Minibinder variants against a Verrucomicrobiota four helix bundle protein

Target, a four helix bundle protein from Verrucomicrobiota (possibly one domain of it): MAEKPKDLEERTAEFAEAVRRFVQRLPRTVANIEDVKQLVRASGSVPANCIEANEALGNKDRVMRFRISRQEAKECQLWLRPVNAGENPDIDTERKRLRQEATS

Starting binder: MLTPLEREGERIAREGRRVAAEIRELKREIAANSRPGEEFSPEEEARADRLDREMDRLVRETDEAIEAAERERRRR

Predicted complex (target, then binder):
Amino acid sequence: MAEKPKDLEERTAEFAEAVRRFVQRLPRTVANIEDVKQLVRASGSVPANCIEANEALGNKDRVMRFRISRQEAKECQLWLRPVNAGENPDIDTERKRLRQEATS
Amino acid sequence: MLTPLEREGERIAREGRRVAAEIRELKREIAANSRPGEEFSPEEEARADRLDREMDRLVRETDEAIEAAERERRRR
Repeated sequence: MAEKPKDLEERTAEFAEAVRRFVQRLPRTVANIEDVKQLVRASGSVPANCIEANEALGNKDRVMRFRISRQEAKECQLWLRPVNAGENPDIDTERKRLRQEATS
Repeated sequence: MLTPLEREGERIAREGRRVAAEIRELKREIAANSRPGEEFSPEEEARADRLDREMDRLVRETDEAIEAAERERRRR
């Protein structure tokens, strides 16, 4: 399948959009406010890093930028914690889905 | 009052913010030093490797905390 490179940039952009919709549904606790800031920043950086890596002038720079993008995707997994949802099962379901998407 | 699980979550978040800040620093340094044909030093690669390992550990600890919280919920 010839969709992997295109899928990555497209998937990361779609992930960032889904995160932005998700955070609007979260309870406005102090912990969530801090986590939302980190999650929004990290999720937006993932597609930006993919674009920068594709524009890199050297193979080593390209590899390092993809490593950073992967690290920021893992950061998204960190901020998608159960405490975000409180005890709302609908929000918790979307949190788990987004966390799984960040793993890929 | 924070339960042991909540205290673990706050520790993970604190360490996560620290590691994330270091990743951002590394990203800025790479952008500042990115030139055609320039190789990254072994020190820079080792730093990236350490940050990869720390983030992997924190994600794993988050997974374990999630499992513990679900187990606690079932116990009542």

All structures and binding changes were computed, with designs compared by a predicted interface score rather than by experiment.

1. R24E/D49E scored about level with the starting binder, which remained the reference (the best design so far). On the binder's first helix, Glu24 turned a like-charge encounter with target Arg41 into a salt bridge, but sat near target Glu72. On its second helix, Glu49 lost the salt bridge that Asp49 had made with target Arg67. Gains and losses may have cancelled.

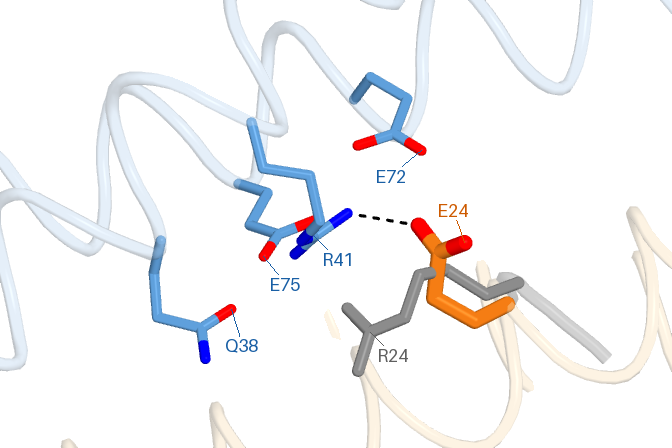
R24E beside target Gln38, Arg41, Glu72 and Glu75, with the old side chain gray, the new one orange and target residues blue. Each close-up shows one of several predicted models, with close polar atoms joined by dashes; the text counts only contacts that most of the models share.

2. A13L/R24D/A48V was inferior by the score. Binder Ala48 had rested against target Met64, so a branched valine may have been too bulky there. The variant could not be placed reliably on the target, leaving the cause uncertain.

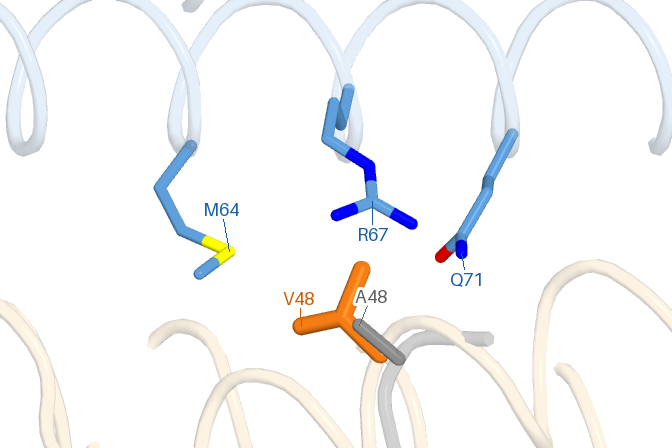
A48V with target Met64, Arg67 and Gln71.

3. G16L/A31Y also scored below the reference. Both replacements enlarged small first-helix residues: Gly16 had grazed target Leu78 and Trp79, and Ala31 target Arg65. Crowding was plausible, but there was no dependable model of the complex to confirm it.

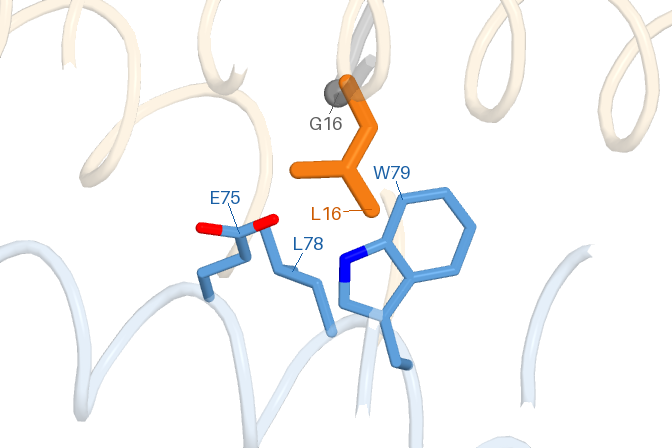
G16L with target Glu75, Leu78 and Trp79.

4. K27M/I30L/D52Q proved inferior, and its placement was uncertain. Binder Lys27 had hydrogen-bonded to target Asn49, Ile30 had lain against target Met64 and Ile68, and Asp52 had paired with target Arg67. Neutral glutamine cannot form that salt bridge, one possible reason for the decline.

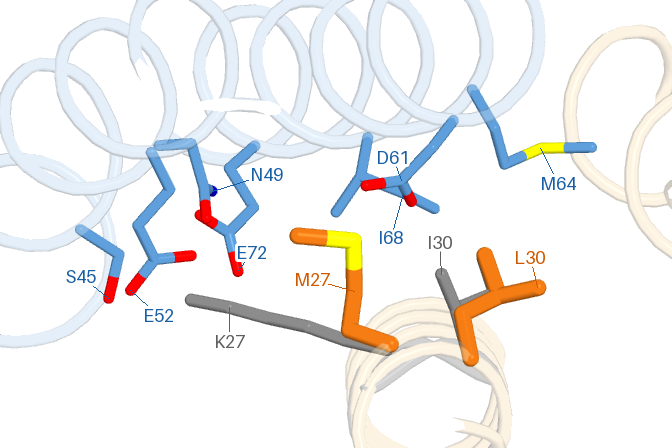
K27M/I30L laid onto the earlier design's pose, near target Asn49, Met64 and Ile68.

5. With E10Y/D63L the score fell, and again no trustworthy binding arrangement emerged. Binder Glu10 had hardly reached target Arg81, whereas Asp63, on the second helix, had formed a salt bridge with target Arg99. Leucine offered no charge for that pairing, which may have mattered.

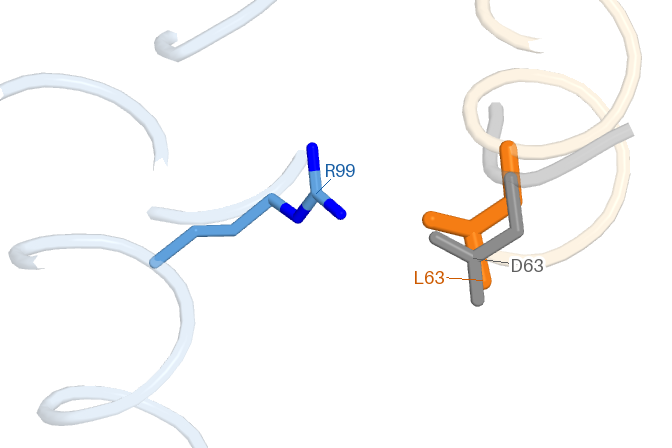
D63L with target Arg99.

6. E10Q/D52E was superior by the score and became the reference. Binder Gln10 made no consistent contact. The longer Glu52 kept the salt bridge to target Arg67 and still lay against target Gln71, though without the hydrogen bond. These contacts did not explain the improvement.

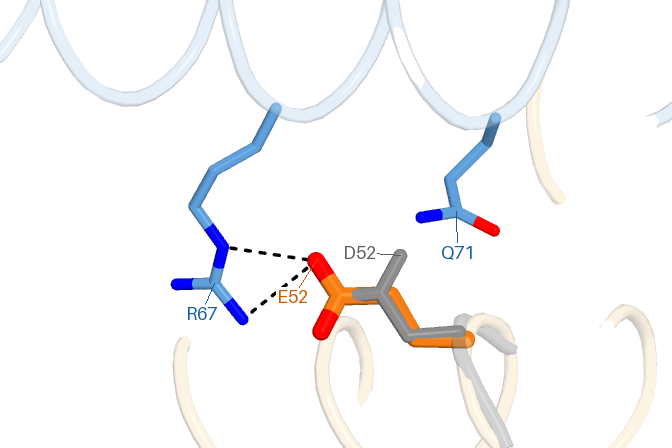
D52E with target Arg67 and Gln71.

7. A20V/R24K scored above the reference and replaced it. On the first helix, Ala20 had touched only target Glu75, while the larger Val20 also reached Gln71 and Glu72. Binder Lys24 remained near the like charge of target Arg41, but added packing on Ile68 and a salt bridge to Glu72. Fuller packing and the new charge pair could both have helped.

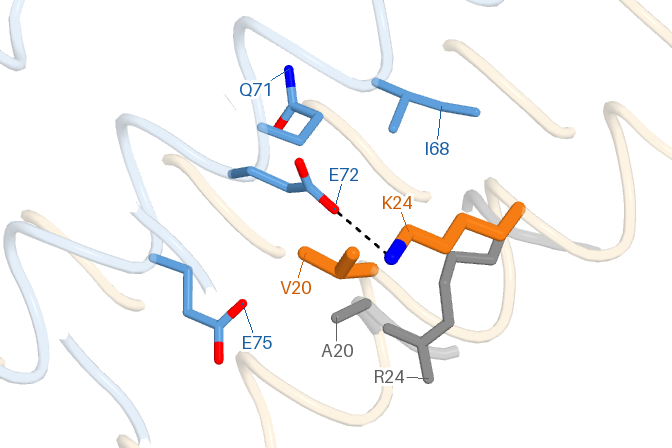
A20V/R24K with target Ile68, Gln71, Glu72 and Glu75, the old binder laid onto the new pose.

8. R17A/E39D/E52D was far inferior, with no reliably modelled complex. Binder Arg17 had only brushed the target, and Glu39, in the loop between the helices, had made a backbone hydrogen bond with target Lys60. Asp52 restored a residue that had already paired with target Arg67. The old contacts gave little reason for so large a drop.

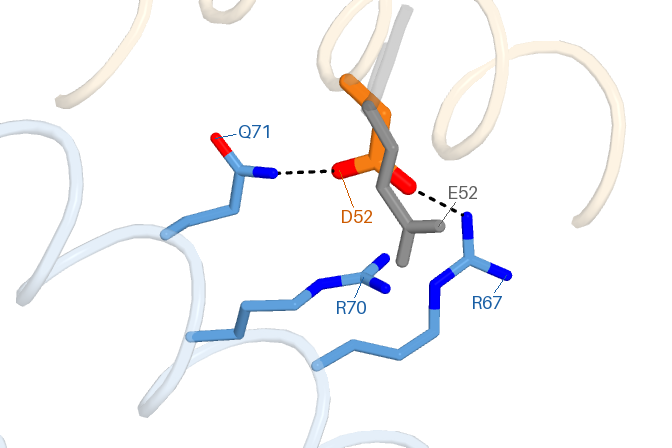
E52D with target Arg67, Arg70 and Gln71.

9. V19N/I23M/E38D came out superior and was carried forward. Binder Val19 had lacked a regular partner, whereas the amide of Asn19 hydrogen-bonded to target Gln71. The long, flexible Met23 kept isoleucine's contacts with target Ile68 and Gln71 and extended to Met64. Loop residue 38 stayed marginal to target Lys60, so the two helix replacements seemed the likelier contributors.

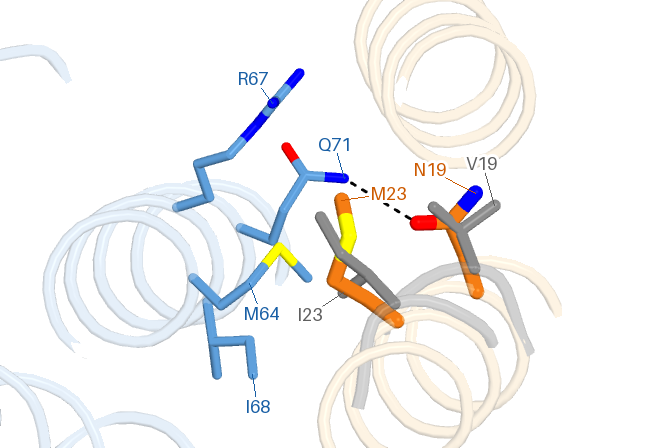
V19N/I23M with target Met64, Arg67, Ile68 and Gln71.

10. E52D/T62V left the score essentially unchanged and was not kept. Binder Asp52 retained the salt bridge to target Arg67 and added a hydrogen bond to Gln71. Further along the second helix, Val62 packed against target Leu78, which threonine had only skimmed. Losses elsewhere, including binder Glu45's salt bridge to target Arg67, may have offset these gains.

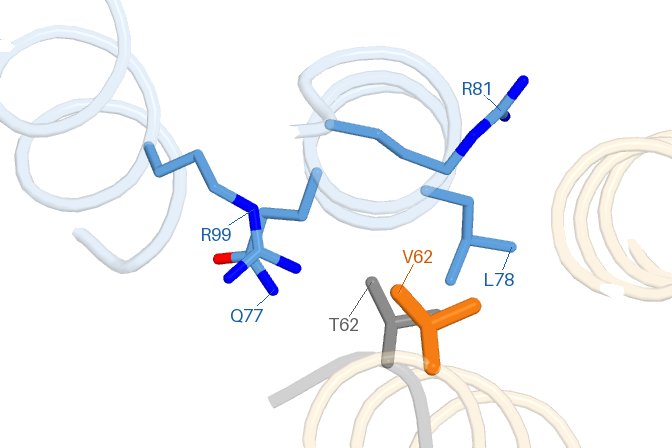
T62V with target Gln77, Leu78, Arg81 and Arg99.

11. M55F/I66T fell far below the reference. Binder Phe55 touched the same target residues as methionine: Gln71, Lys74 and Glu75. The smaller, polar Thr66 kept target Pro82 but lost isoleucine's packing on Arg99, and first-helix contacts with target Ala31, Arg81 and Val83 disappeared. Either the rigid ring or the reduced nonpolar surface might have unsettled the fit.

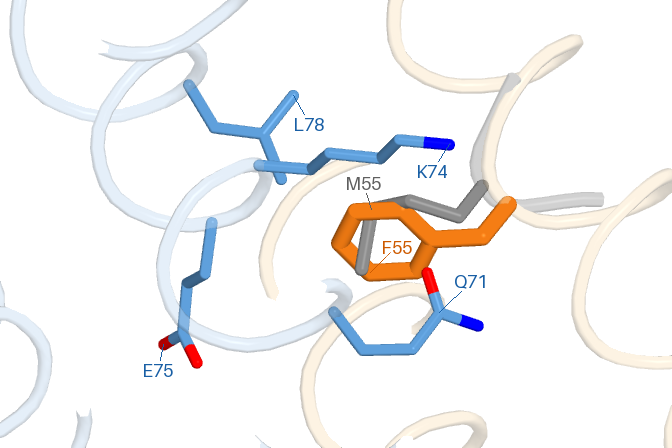
M55F with target Gln71, Lys74, Glu75 and Leu78.

12. V20A/I66E was inferior by the score. Shrinking binder Val20 to alanine gave up its packing on target Gln71 and Glu72. Binder Glu66 stayed against target Pro82 and exchanged packing on Arg99 for salt bridges to Arg95 and Arg99. Those exposed charge pairs apparently did not make up for the lost packing.

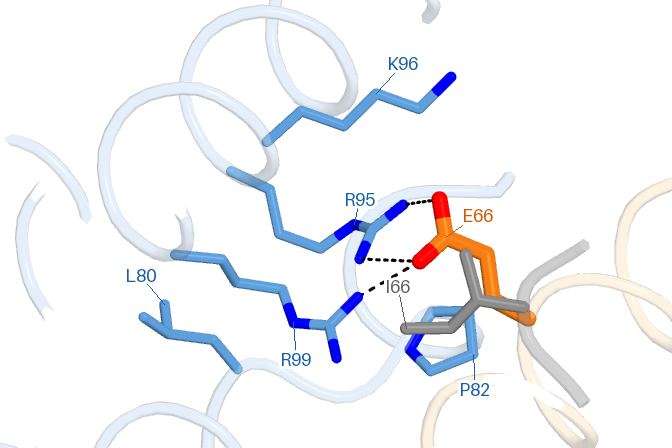
I66E with target Pro82, Arg95, Lys96 and Arg99.

13. F40L/T62S was superior and became the next reference. In the binder's loop, Leu40 kept phenylalanine's contacts with target Lys60 and Met64 but not Val63. Ser62, like threonine, scarcely met the target. With both side chains smaller, the binder may have settled differently, since its Ile12 now packed on target Leu78 and its Asp38 on target Lys60.

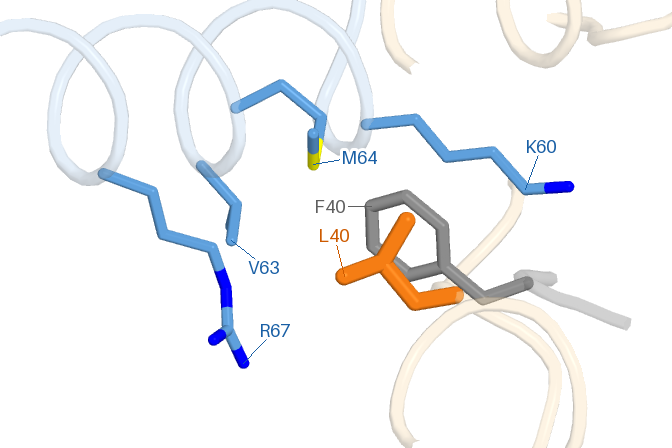
F40L with target Lys60, Val63, Met64 and Arg67.

14. A13E/L51H/E52A scored far worse. Binder Glu13 gained a salt bridge to target Arg81, but approached the like charge of Asp35 and lost alanine's packing on Leu78. His51 lacked the backbone hydrogen bond that Leu51 had made with target Gln71. Ala52 gave up salt bridges to target Arg67 and Arg70, a plausible cost on so basic a surface.

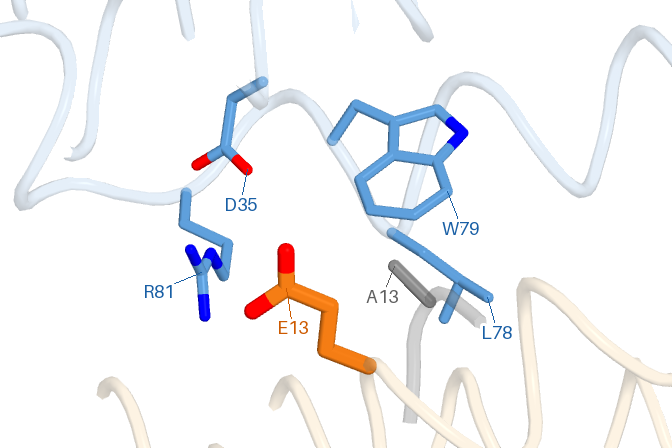
A13E with target Asp35, Leu78, Trp79 and Arg81.

15. M23Q/L51R was likewise far inferior. Binder Met23 had spanned target Met64, Ile68 and Gln71, but the polar Gln23 kept only Ile68. Binder Arg51 lost the backbone hydrogen bond to target Gln71 and added positive charge facing an already basic helix. Either replacement could have weakened the predicted hold on this central patch.

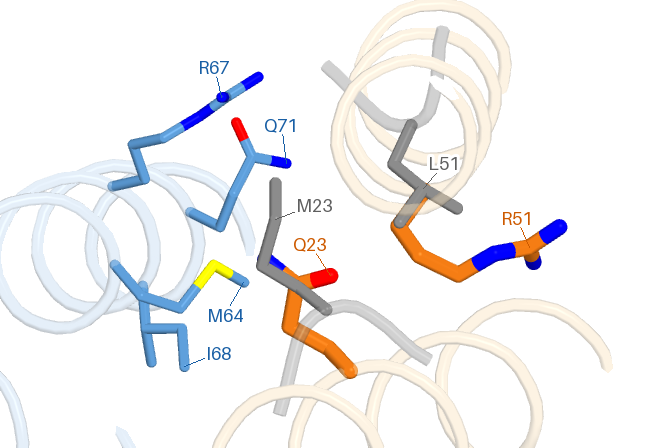
M23Q/L51R with target Met64, Arg67, Ile68 and Gln71.

16. E52D/E67A/A69I outscored the reference and took its place. Binder Asp52 kept the salt bridge to target Arg67, lost that to Arg70 and hydrogen-bonded to Gln71. Position 67 of the binder made no lasting contact before or after. Ile69 reached target Pro82, which alanine had not, and neighbouring binder Glu70 gained a salt bridge to target Arg95. Since E52D had appeared in variants with mixed outcomes, the new contacts near the helix end were the more persuasive explanation.

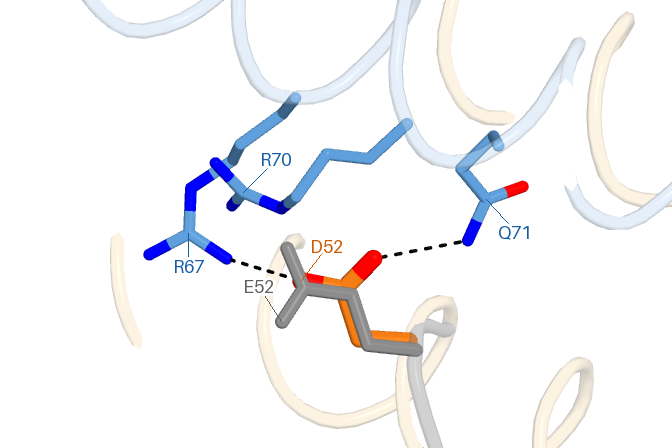
E52D with target Arg67, Arg70 and Gln71.

17. For R17L/M23F the score was about the same, and the reference stood. Binder Leu17 kept target Glu75 but lost arginine's salt bridge to Glu34 and its packing on Gln38. Binder Phe23 covered the same target residues as methionine: Met64, Arg67, Ile68 and Gln71. That patch appeared to accept either large nonpolar side chain.

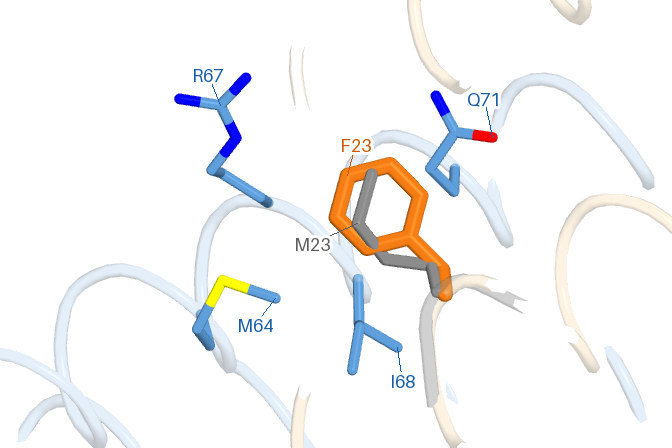
M23F with target Met64, Arg67, Ile68 and Gln71.

18. G16K/K27I was far inferior by the score. Binder Lys16 added hydrogen bonds to target Gln77 and the backbone of Lys74. Ile27 preserved lysine's packing and removed a like charge near target Arg65, but lost the salt bridge to Asp61. Binder Glu6 and Arg14 also lost contacts, suggesting that a long side chain in place of glycine may have displaced the first helix.

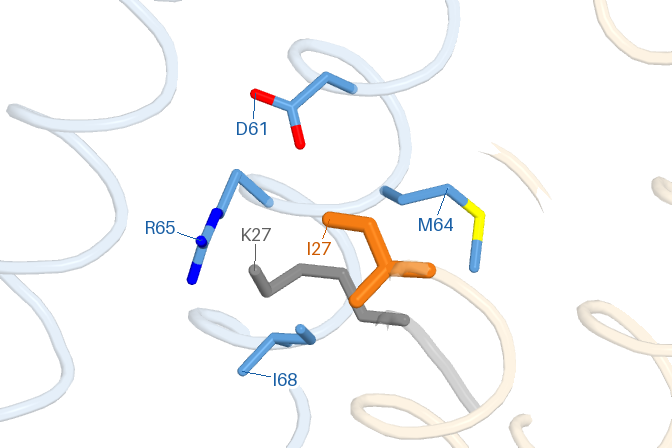
K27I with target Asp61, Met64, Arg65 and Ile68.

The best design overall was variant 16, far superior to the start by the score and with a confidently predicted interface. It carried E10Q/V19N/A20V/I23M/R24K/E38D/F40L/T62S/E67A/A69I, with position 52 back at its original aspartate.

Final binder: MLTPLEREGQRIAREGRRNVAEMKELKREIAANSRPGDELSPEEEARADRLDREMDRLVRESDEAIAAIERERRRR

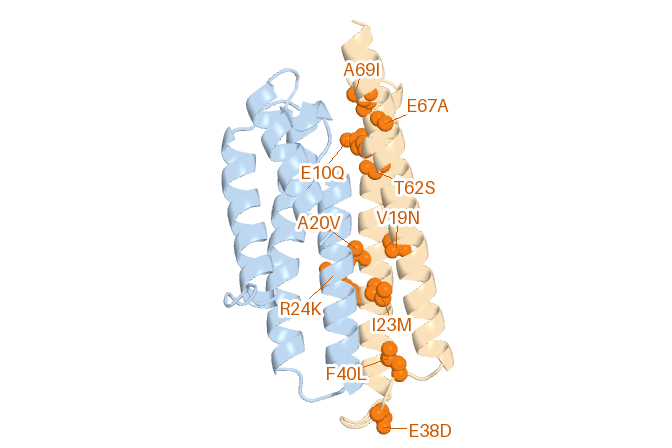
The final complex, with the target pale blue, the binder pale orange and side chains that differ from the start as orange spheres.

The predictions favored nonpolar cover over the target helix bearing Met64, Ile68 and Gln71. On the binder, that meant methionine or phenylalanine at 23 and valine at 20, supported by Leu26, Ile30, Leu40 and Met55. Isoleucines at binder positions 66 and 69 covered target Pro82, while Ile12 and Ala13 met target Leu78.

Around this packing, the favored designs matched the target's charges. Binder position 52 took aspartate or glutamate for target Arg67, alongside Asp49. Binder Asp56 paired with target Lys74, Asp63 with Arg99, and Glu70 with Arg95 and Lys96. Binder Lys24 and Lys27 paired with target Glu72 and Asp61, and binder Asn19 and Asp52 hydrogen-bonded to target Gln71.

The predictions argued against enlarging binder Ala13 or Gly16, removing the charge at 27, 52 or 63, and placing polar side chains at 23, 51 or 66. Every variant combined several replacements, so each of these preferences remained an inference.